Engineer: The binder covers a patch of helices, a short loop and neighbouring strands on an ANTAR domain-containing protein from Nocardioides.

The target sequence is: MLAEAFAHAARRLTEMSSLEETLTEIVRSARLSVPGADHVGVTASHRDGRFETLAATSDRVHEFDALQYALGEGPCVHAIEAHTIVHVPDVRREKRWPAYTAEARRRGLRAQIGVRLYDDRHGSGGLNIYSEQEDGLDASSAQAADLFAAHAALAMGKARAIDQLQEGLRSRQRIGVAVGILMQRYSMPEESAFAFLVRASSHGNVKLRDVASEVVREFEQGLDGTGSV

The starting nanobody is: QVQLQESGGGLVQSGGSLRLSCAASRNISGFDILGWYRQAPGNQRELVASILDGRIINYVDSVKGRFTISRDIAENTVYLQMNSLNPEDTAVYYCKGAEITGNIVTSYWGKGTQVTVSS

Folding the sequences together gives this model.
Amino acid sequence: MLAEAFAHAARRLTEMSSLEETLTEIVRSARLSVPGADHVGVTASHRDGRFETLAATSDRVHEFDALQYALGEGPCVHAIEAHTIVHVPDVRREKRWPAYTAEARRRGLRAQIGVRLYDDRHGSGGLNIYSEQEDGLDASSAQAADLFAAHAALAMGKARAIDQLQEGLRSRQRIGVAVGILMQRYSMPEESAFAFLVRASSHGNVKLRDVASEVVREFEQGLDGTGSV
Amino acid sequence: QVQLQESGGGLVQSGGSLRLSCAASRNISGFDILGWYRQAPGNQRELVASILDGRIINYVDSVKGRFTISRDIAENTVYLQMNSLNPEDTAVYYCKGAEITGNIVTSYWGKGTQVTVSS
């Protein structure tokens, strides 16, 4: 049963085509594959110091995630920092994070597992598994979570890379549109229009894609004016 | 652009008291969590005391009964009263406010104030 559920989850993760689909499937499959998992989430720690819940199987994930990040302590925070799996089999006996565990217990938490999924140039992310059942997450749950996280990390890495490439392609499309607008507006060749954007980016200390977006936005606003007659 | 500014640190003899203040540039009732943290040389920053939702107060075990966190909404200030200080309390103390907005948590930190307890 556990091996079959894991194999099914791994196959589904390799079939996902978008970051959003991959995140949704990660939390869904983890909840089904890890014995005793009641609620599962994926969290990002951004380089600017913000924490964000990227996917959640329930609103309970948001409650427990937010508590850890706002307090600055807890299994998720520690798993990301220590590059390891963190297992809290019983929140009543957990001494490492007294502010978090006291409040989380009051809200019904009984056990938790945190596992890091990735750590790269843009930030870190982790898998959080919550149980409201006494003894809900035992050693076999931690082993299943660790094994699942290894496969989820690979799928997440692929999905993040594809997402970043697609955003880069979208940015290049906007730049090309802006070049075309400038070519028509000022009767200039493509190279000159592109050089104009580059100089505007450099002088304004603004990314080229943002300058291009402004050119496109300004053009589109002009269409509204011509359409008002 | 939330700014937090700590004050009240300094040198004190063992057994003495200090009161730390943290002035905020905005209404502190808007923070879901207000807290004091400390970092001794060579150690990770640790939570000392916190106020959750303006009501729920927690302390790390090593300061229970000696430290008191409080706030004054009218003055936009968070306090840490530190009594019966010992050399192990020596650290830089930081004030923090955190906002929870949907699925995002944003934290704001002060610059810190040094507390040194001599034996």

How do they meet?

Analyst: The nanobody's CDR3 pairs its backbone with the target strand at Phe51 and Thr53, while nonpolar side chains cover the target helix around Ala66, Ala70 and Leu71. Numbering is sequential along each chain, with no antibody scheme. All structures and binding verdicts here come from computed predictions, not measurements.

Engineer: Binder Ile33, in CDR1, rests against target Ala70 and Leu71. How does p.Ile33Leu rate for binding?

Analyst: Beneficial, by prediction, so it carries forward. Leucine touches the same residues. Branching farther from the backbone may let it settle better on this nonpolar spot.

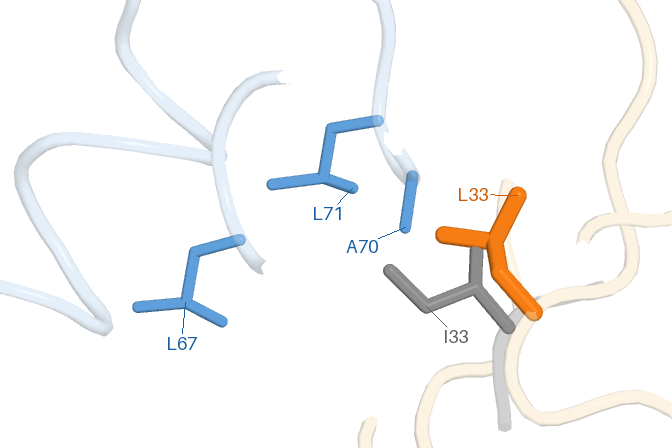
p.Ile33Leu beside target Leu67, Ala70 and Leu71, with the old side chain gray, the new one orange and target residues blue. These views use one predicted model apiece and draw its polar contacts as dashes; some don't hold up in repeat predictions, and the text doesn't count them.

Engineer: Binder Thr101, in CDR3, has no steady contact with the target. Does p.Thr101Ile help or hurt?

Analyst: Neither, as modelled, so threonine stays. Isoleucine makes no steady contact either, and probably has nothing to bury its extra nonpolar surface against.

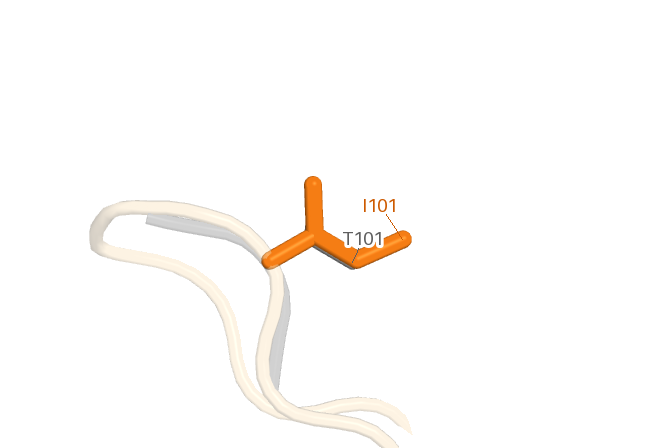
p.Thr101Ile, with no target residue near enough to draw.

Engineer: Binder Asn58, in CDR2, touches target Ala99, and Ile104, in CDR3, lies against target Arg50 and Glu52. Does p.Asn58Phe + p.Ile104Thr make a stronger partner than the best design so far?

Analyst: No, a weaker one is predicted, and the pair is dropped. Phe58 covers Pro98 as well as Ala99, but Thr104 keeps only Arg50. Binder Asn103 also gains packing and a hydrogen bond with target His62, while losing a hydrogen bond to the Thr53 backbone. Less coverage of the strand may be the cost, though this trial cannot separate the edits.

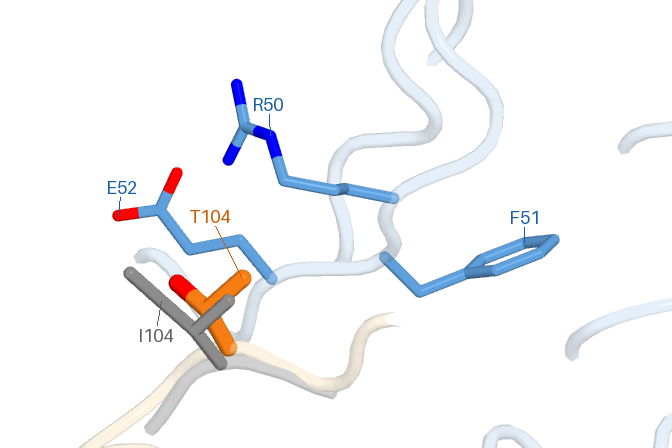
p.Ile104Thr beside target Arg50, Phe51 and Glu52.

Engineer: In CDR3, Asn103 hydrogen-bonds to the target's Thr53 backbone. Val105 pairs backbones with target Phe51 and nestles against Ala66, Tyr69 and Ala70. How would you rate p.Asn103Lys + p.Val105Tyr?

Analyst: Very harmful, the predictions say, so neither is kept. The binder has no reliable placement, leaving no contacts to read. Both replacements are longer and might disrupt the strand pairing.

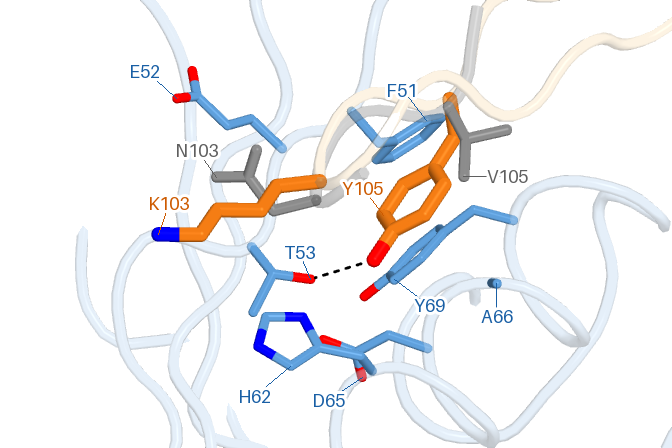
p.Asn103Lys + p.Val105Tyr near target Phe51, Thr53, His62, Ala66 and Tyr69.

Engineer: Binder Ser107, also in CDR3, only grazes target Gly49 and Tyr69. Does p.Ser107Asp help or hurt?

Analyst: It is predicted to hurt badly, and serine stays. No dependable binding arrangement emerges. Such faint contacts don't explain the loss, though a charged carboxylate may be costly to shield from water there.

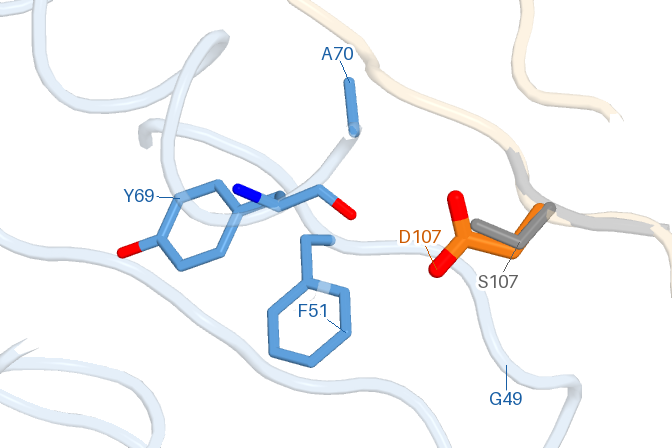
p.Ser107Asp laid onto the earlier design's pose, near target Gly49, Phe51, Tyr69 and Ala70.

Engineer: Back to binder Ile104, which lies on target Arg50 and Glu52. Does p.Ile104Thr alone give a stronger partner?

Analyst: No, a far weaker one is expected, so isoleucine remains. Threonine again touches Arg50 but not Glu52. These charged residues have nonpolar stems, which the larger isoleucine probably covers better. The loss was milder alongside p.Asn58Phe, hinting that phenylalanine compensated.

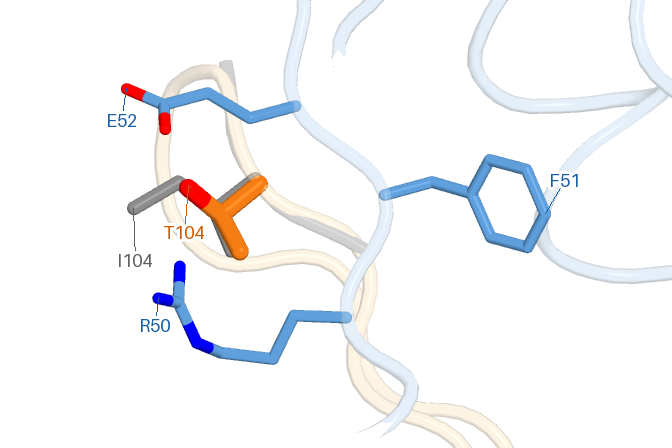
p.Ile104Thr with target Arg50, Phe51 and Glu52.

Engineer: Binder Val105 pairs with target Phe51 and sits against Ala66, Tyr69 and Ala70. What is the rating for p.Val105Tyr alone?

Analyst: Severely harmful in the prediction, and it is discarded. The binder's position again becomes uncertain, likely because the ring cannot fit between strand and helix. This edit is enough to account for the earlier paired loss, so the effect of Lys103 remains unknown.

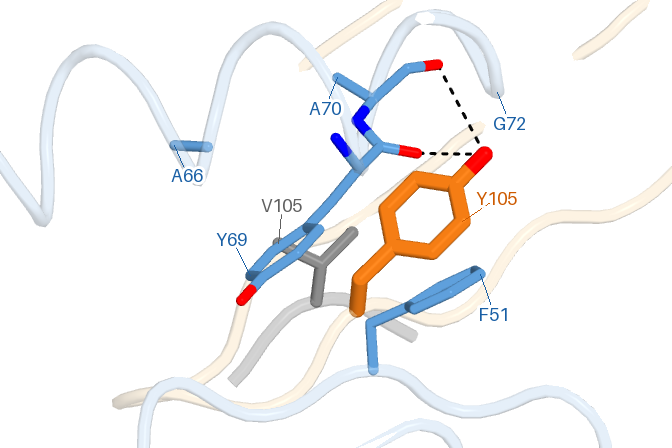
p.Val105Tyr among target Phe51, Ala66, Tyr69 and Ala70.

Engineer: Binder Leu33 covers target Ala70 and Leu71, and Val105 has those same strand and helix contacts. Does p.Leu33Gln + p.Val105Thr help or hurt?

Analyst: It hurts predicted binding, so both are left behind. Gln33 still touches Ala70 and Leu71. Thr105 keeps the backbone pairing, Tyr69 and Ala70, but loses Ala66. Each puts a polar group against a largely nonpolar surface, a plausible penalty that cannot be pinned on either alone.

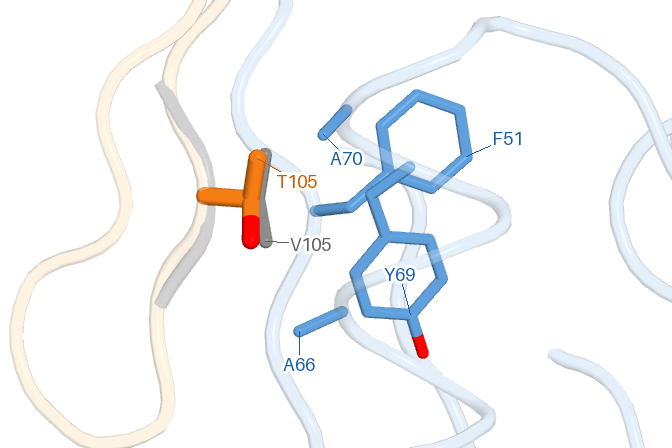
p.Val105Thr beside target Phe51, Ala66, Tyr69 and Ala70.

Engineer: Binder Ile100, in CDR3, leans on target Ala66. Does p.Ile100Met give a stronger partner?

Analyst: No, a much weaker one by computation, and isoleucine stays. Methionine still reaches Ala66, so the contacts don't explain it. Perhaps the stiffer, branched isoleucine helps hold the loop in shape.

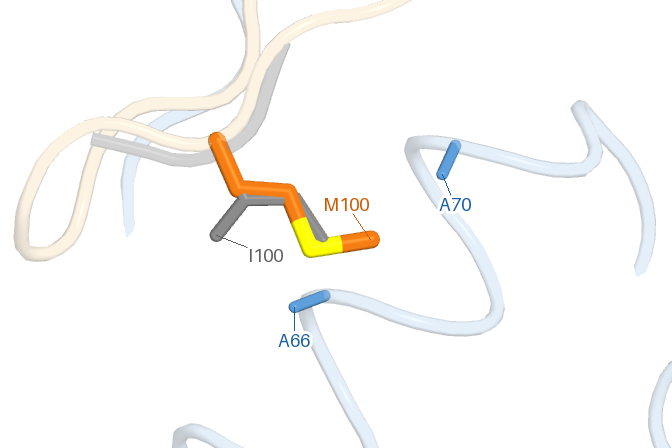
p.Ile100Met beside target Ala66 and Ala70.

Engineer: Binder Asn58 touches target Ala99, while Thr101 has no steady partner. How does p.Asn58Phe + p.Thr101Arg rate?

Analyst: Beneficial, as predicted binding goes, and both join Leu33 in the best design so far. Phe58 spreads over Pro98 and Ala99, while Arg101 makes no steady contact. Aromatic rings often stack well on proline, making Phe58 the likelier contributor, but neither edit is tested alone.

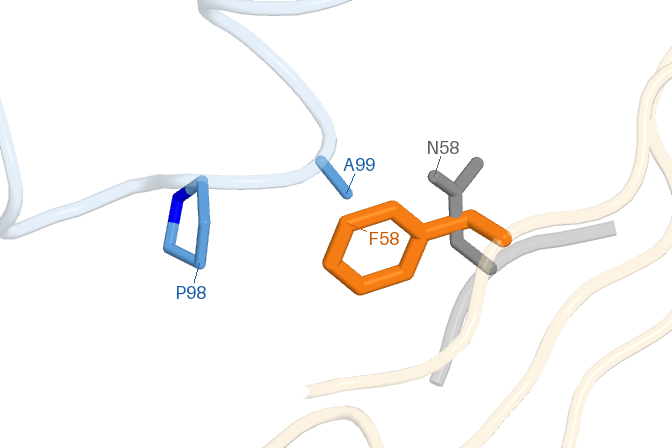
p.Asn58Phe beside target Pro98 and Ala99.

Engineer: Binder Asp53, in CDR2, forms a salt bridge with target Arg107. Does p.Asp53Gln help or hurt?

Analyst: Neither, according to the prediction, so aspartate is retained. Glutamine just brushes Arg107. The bridge seems to add little, perhaps because water competes for both charges.

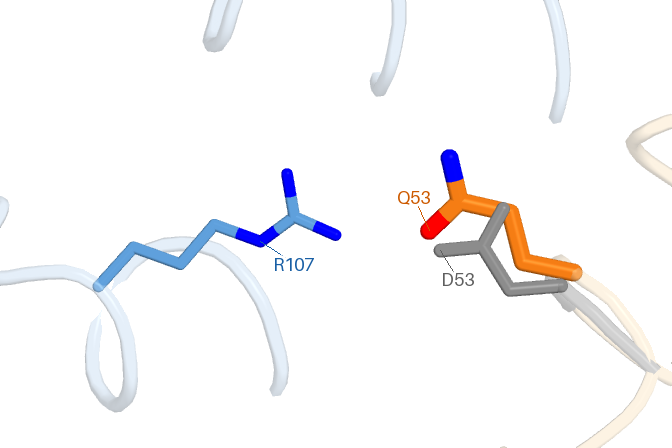
p.Asp53Gln near target Arg107.

Engineer: Its CDR2 neighbour Leu52 rests on target Glu103. Does p.Leu52Phe make a stronger partner?

Analyst: No, the modelled partner is weaker, and leucine stays. The ring touches target Leu67 instead, and the bridge from binder Asp53 to Arg107 disappears. Since that bridge looks dispensable, awkward fit of the bulkier ring is the likelier cause.

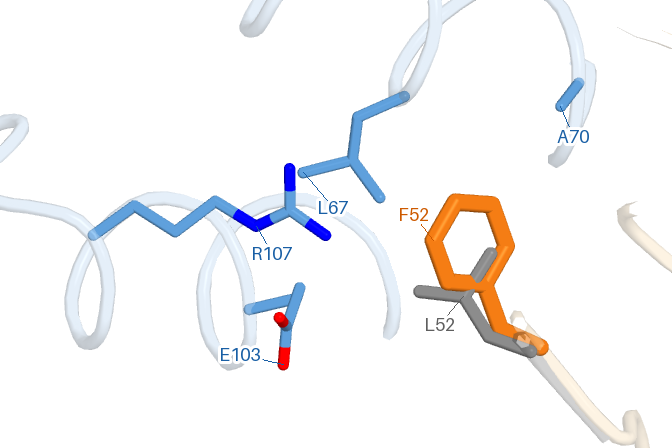
p.Leu52Phe among target Leu67, Ala70, Glu103 and Arg107.

Engineer: Binder Asn103 pairs backbones with target Thr53 and makes a further hydrogen bond to that backbone. What rating does p.Asn103Tyr get?

Analyst: Harmful to predicted binding, so it is not adopted. Tyrosine preserves the pairing and leans on target His62, but the further bond is gone. The new packing apparently cannot replace what the small amide offers.

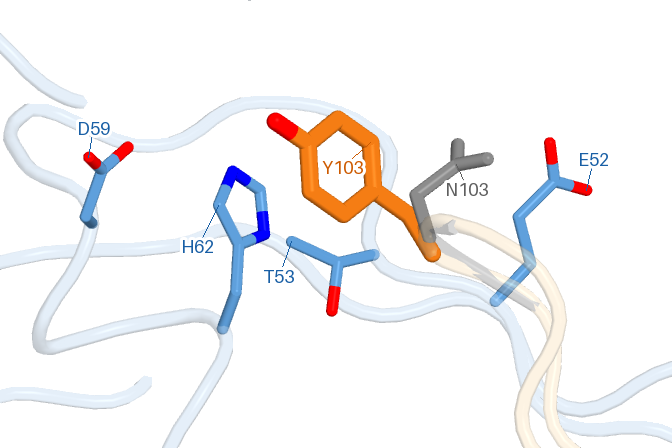
p.Asn103Tyr near target Glu52, Thr53, Asp59 and His62.

Engineer: Binder Asp32, in CDR1, has no lasting contact with the target. Does p.Asp32Asn help or hurt?

Analyst: It helps, by prediction, and is kept. Asn32 has no steady contact either, and the bridge from binder Asp53 to target Arg107 is lost, so the contacts don't explain the gain. Removing a negative charge may suit this acid-rich target.

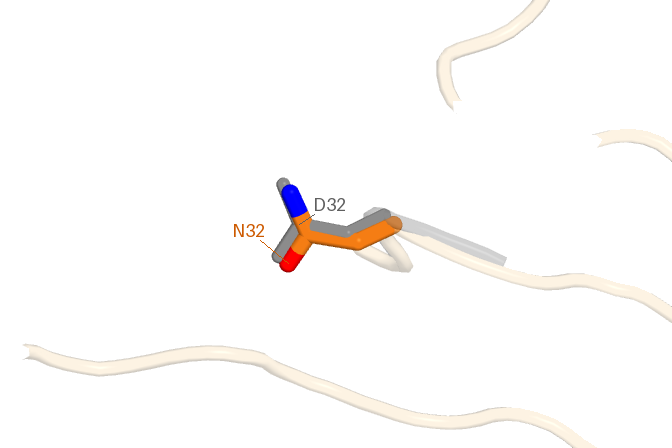
p.Asp32Asn, with no target residue within drawing range.

Engineer: Which design comes out best overall?

Analyst: The one carrying p.Asp32Asn + p.Ile33Leu + p.Asn58Phe + p.Thr101Arg. Its predicted binding is far better than the start's, and its interface is modelled with confidence.

Its sequence is: QVQLQESGGGLVQSGGSLRLSCAASRNISGFNLLGWYRQAPGNQRELVASILDGRIIFYVDSVKGRFTISRDIAENTVYLQMNSLNPEDTAVYYCKGAEIRGNIVTSYWGKGTQVTVSS

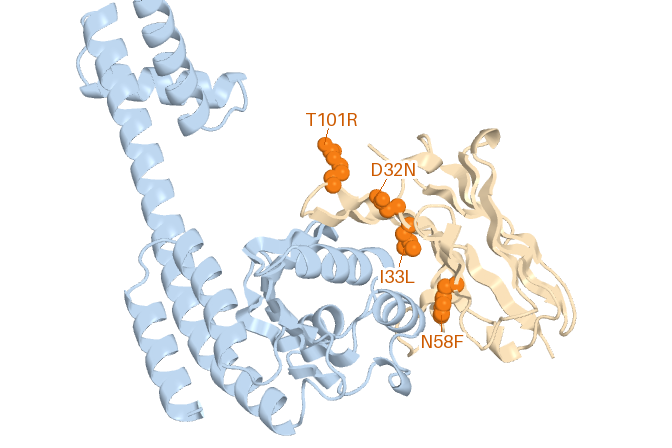
The final complex, with the target pale blue, the binder pale orange and side chains that differ from the start as orange spheres.

Engineer: What does this target want from a binder?

Analyst: The predictions favor a CDR3 paired with the target backbone at Phe51 and Thr53. On the binder, that goes with a small hydrogen-bonding Asn103, a nonpolar Ile104 across target Arg50 and Glu52, and a compact Val105 against the helix. Branched Ile100 suits target Ala66, Leu33 suits Ala70 and Leu71, and Leu52 suits Glu103. Binder Tyr37 and Lys96 hydrogen-bond to the target backbone at Leu71 and Ala70, though neither is varied.

Binder Phe58 over target Pro98 and Ala99 is favored together with Arg101, as is neutral asparagine at binder position 32, while the salt bridge to target Arg107 appears optional. On the binder, the predictions argue against aromatic bulk at 52, 103 or 105, methionine at 100, threonine at 104, aspartate at 107, and making 33 and 105 polar together.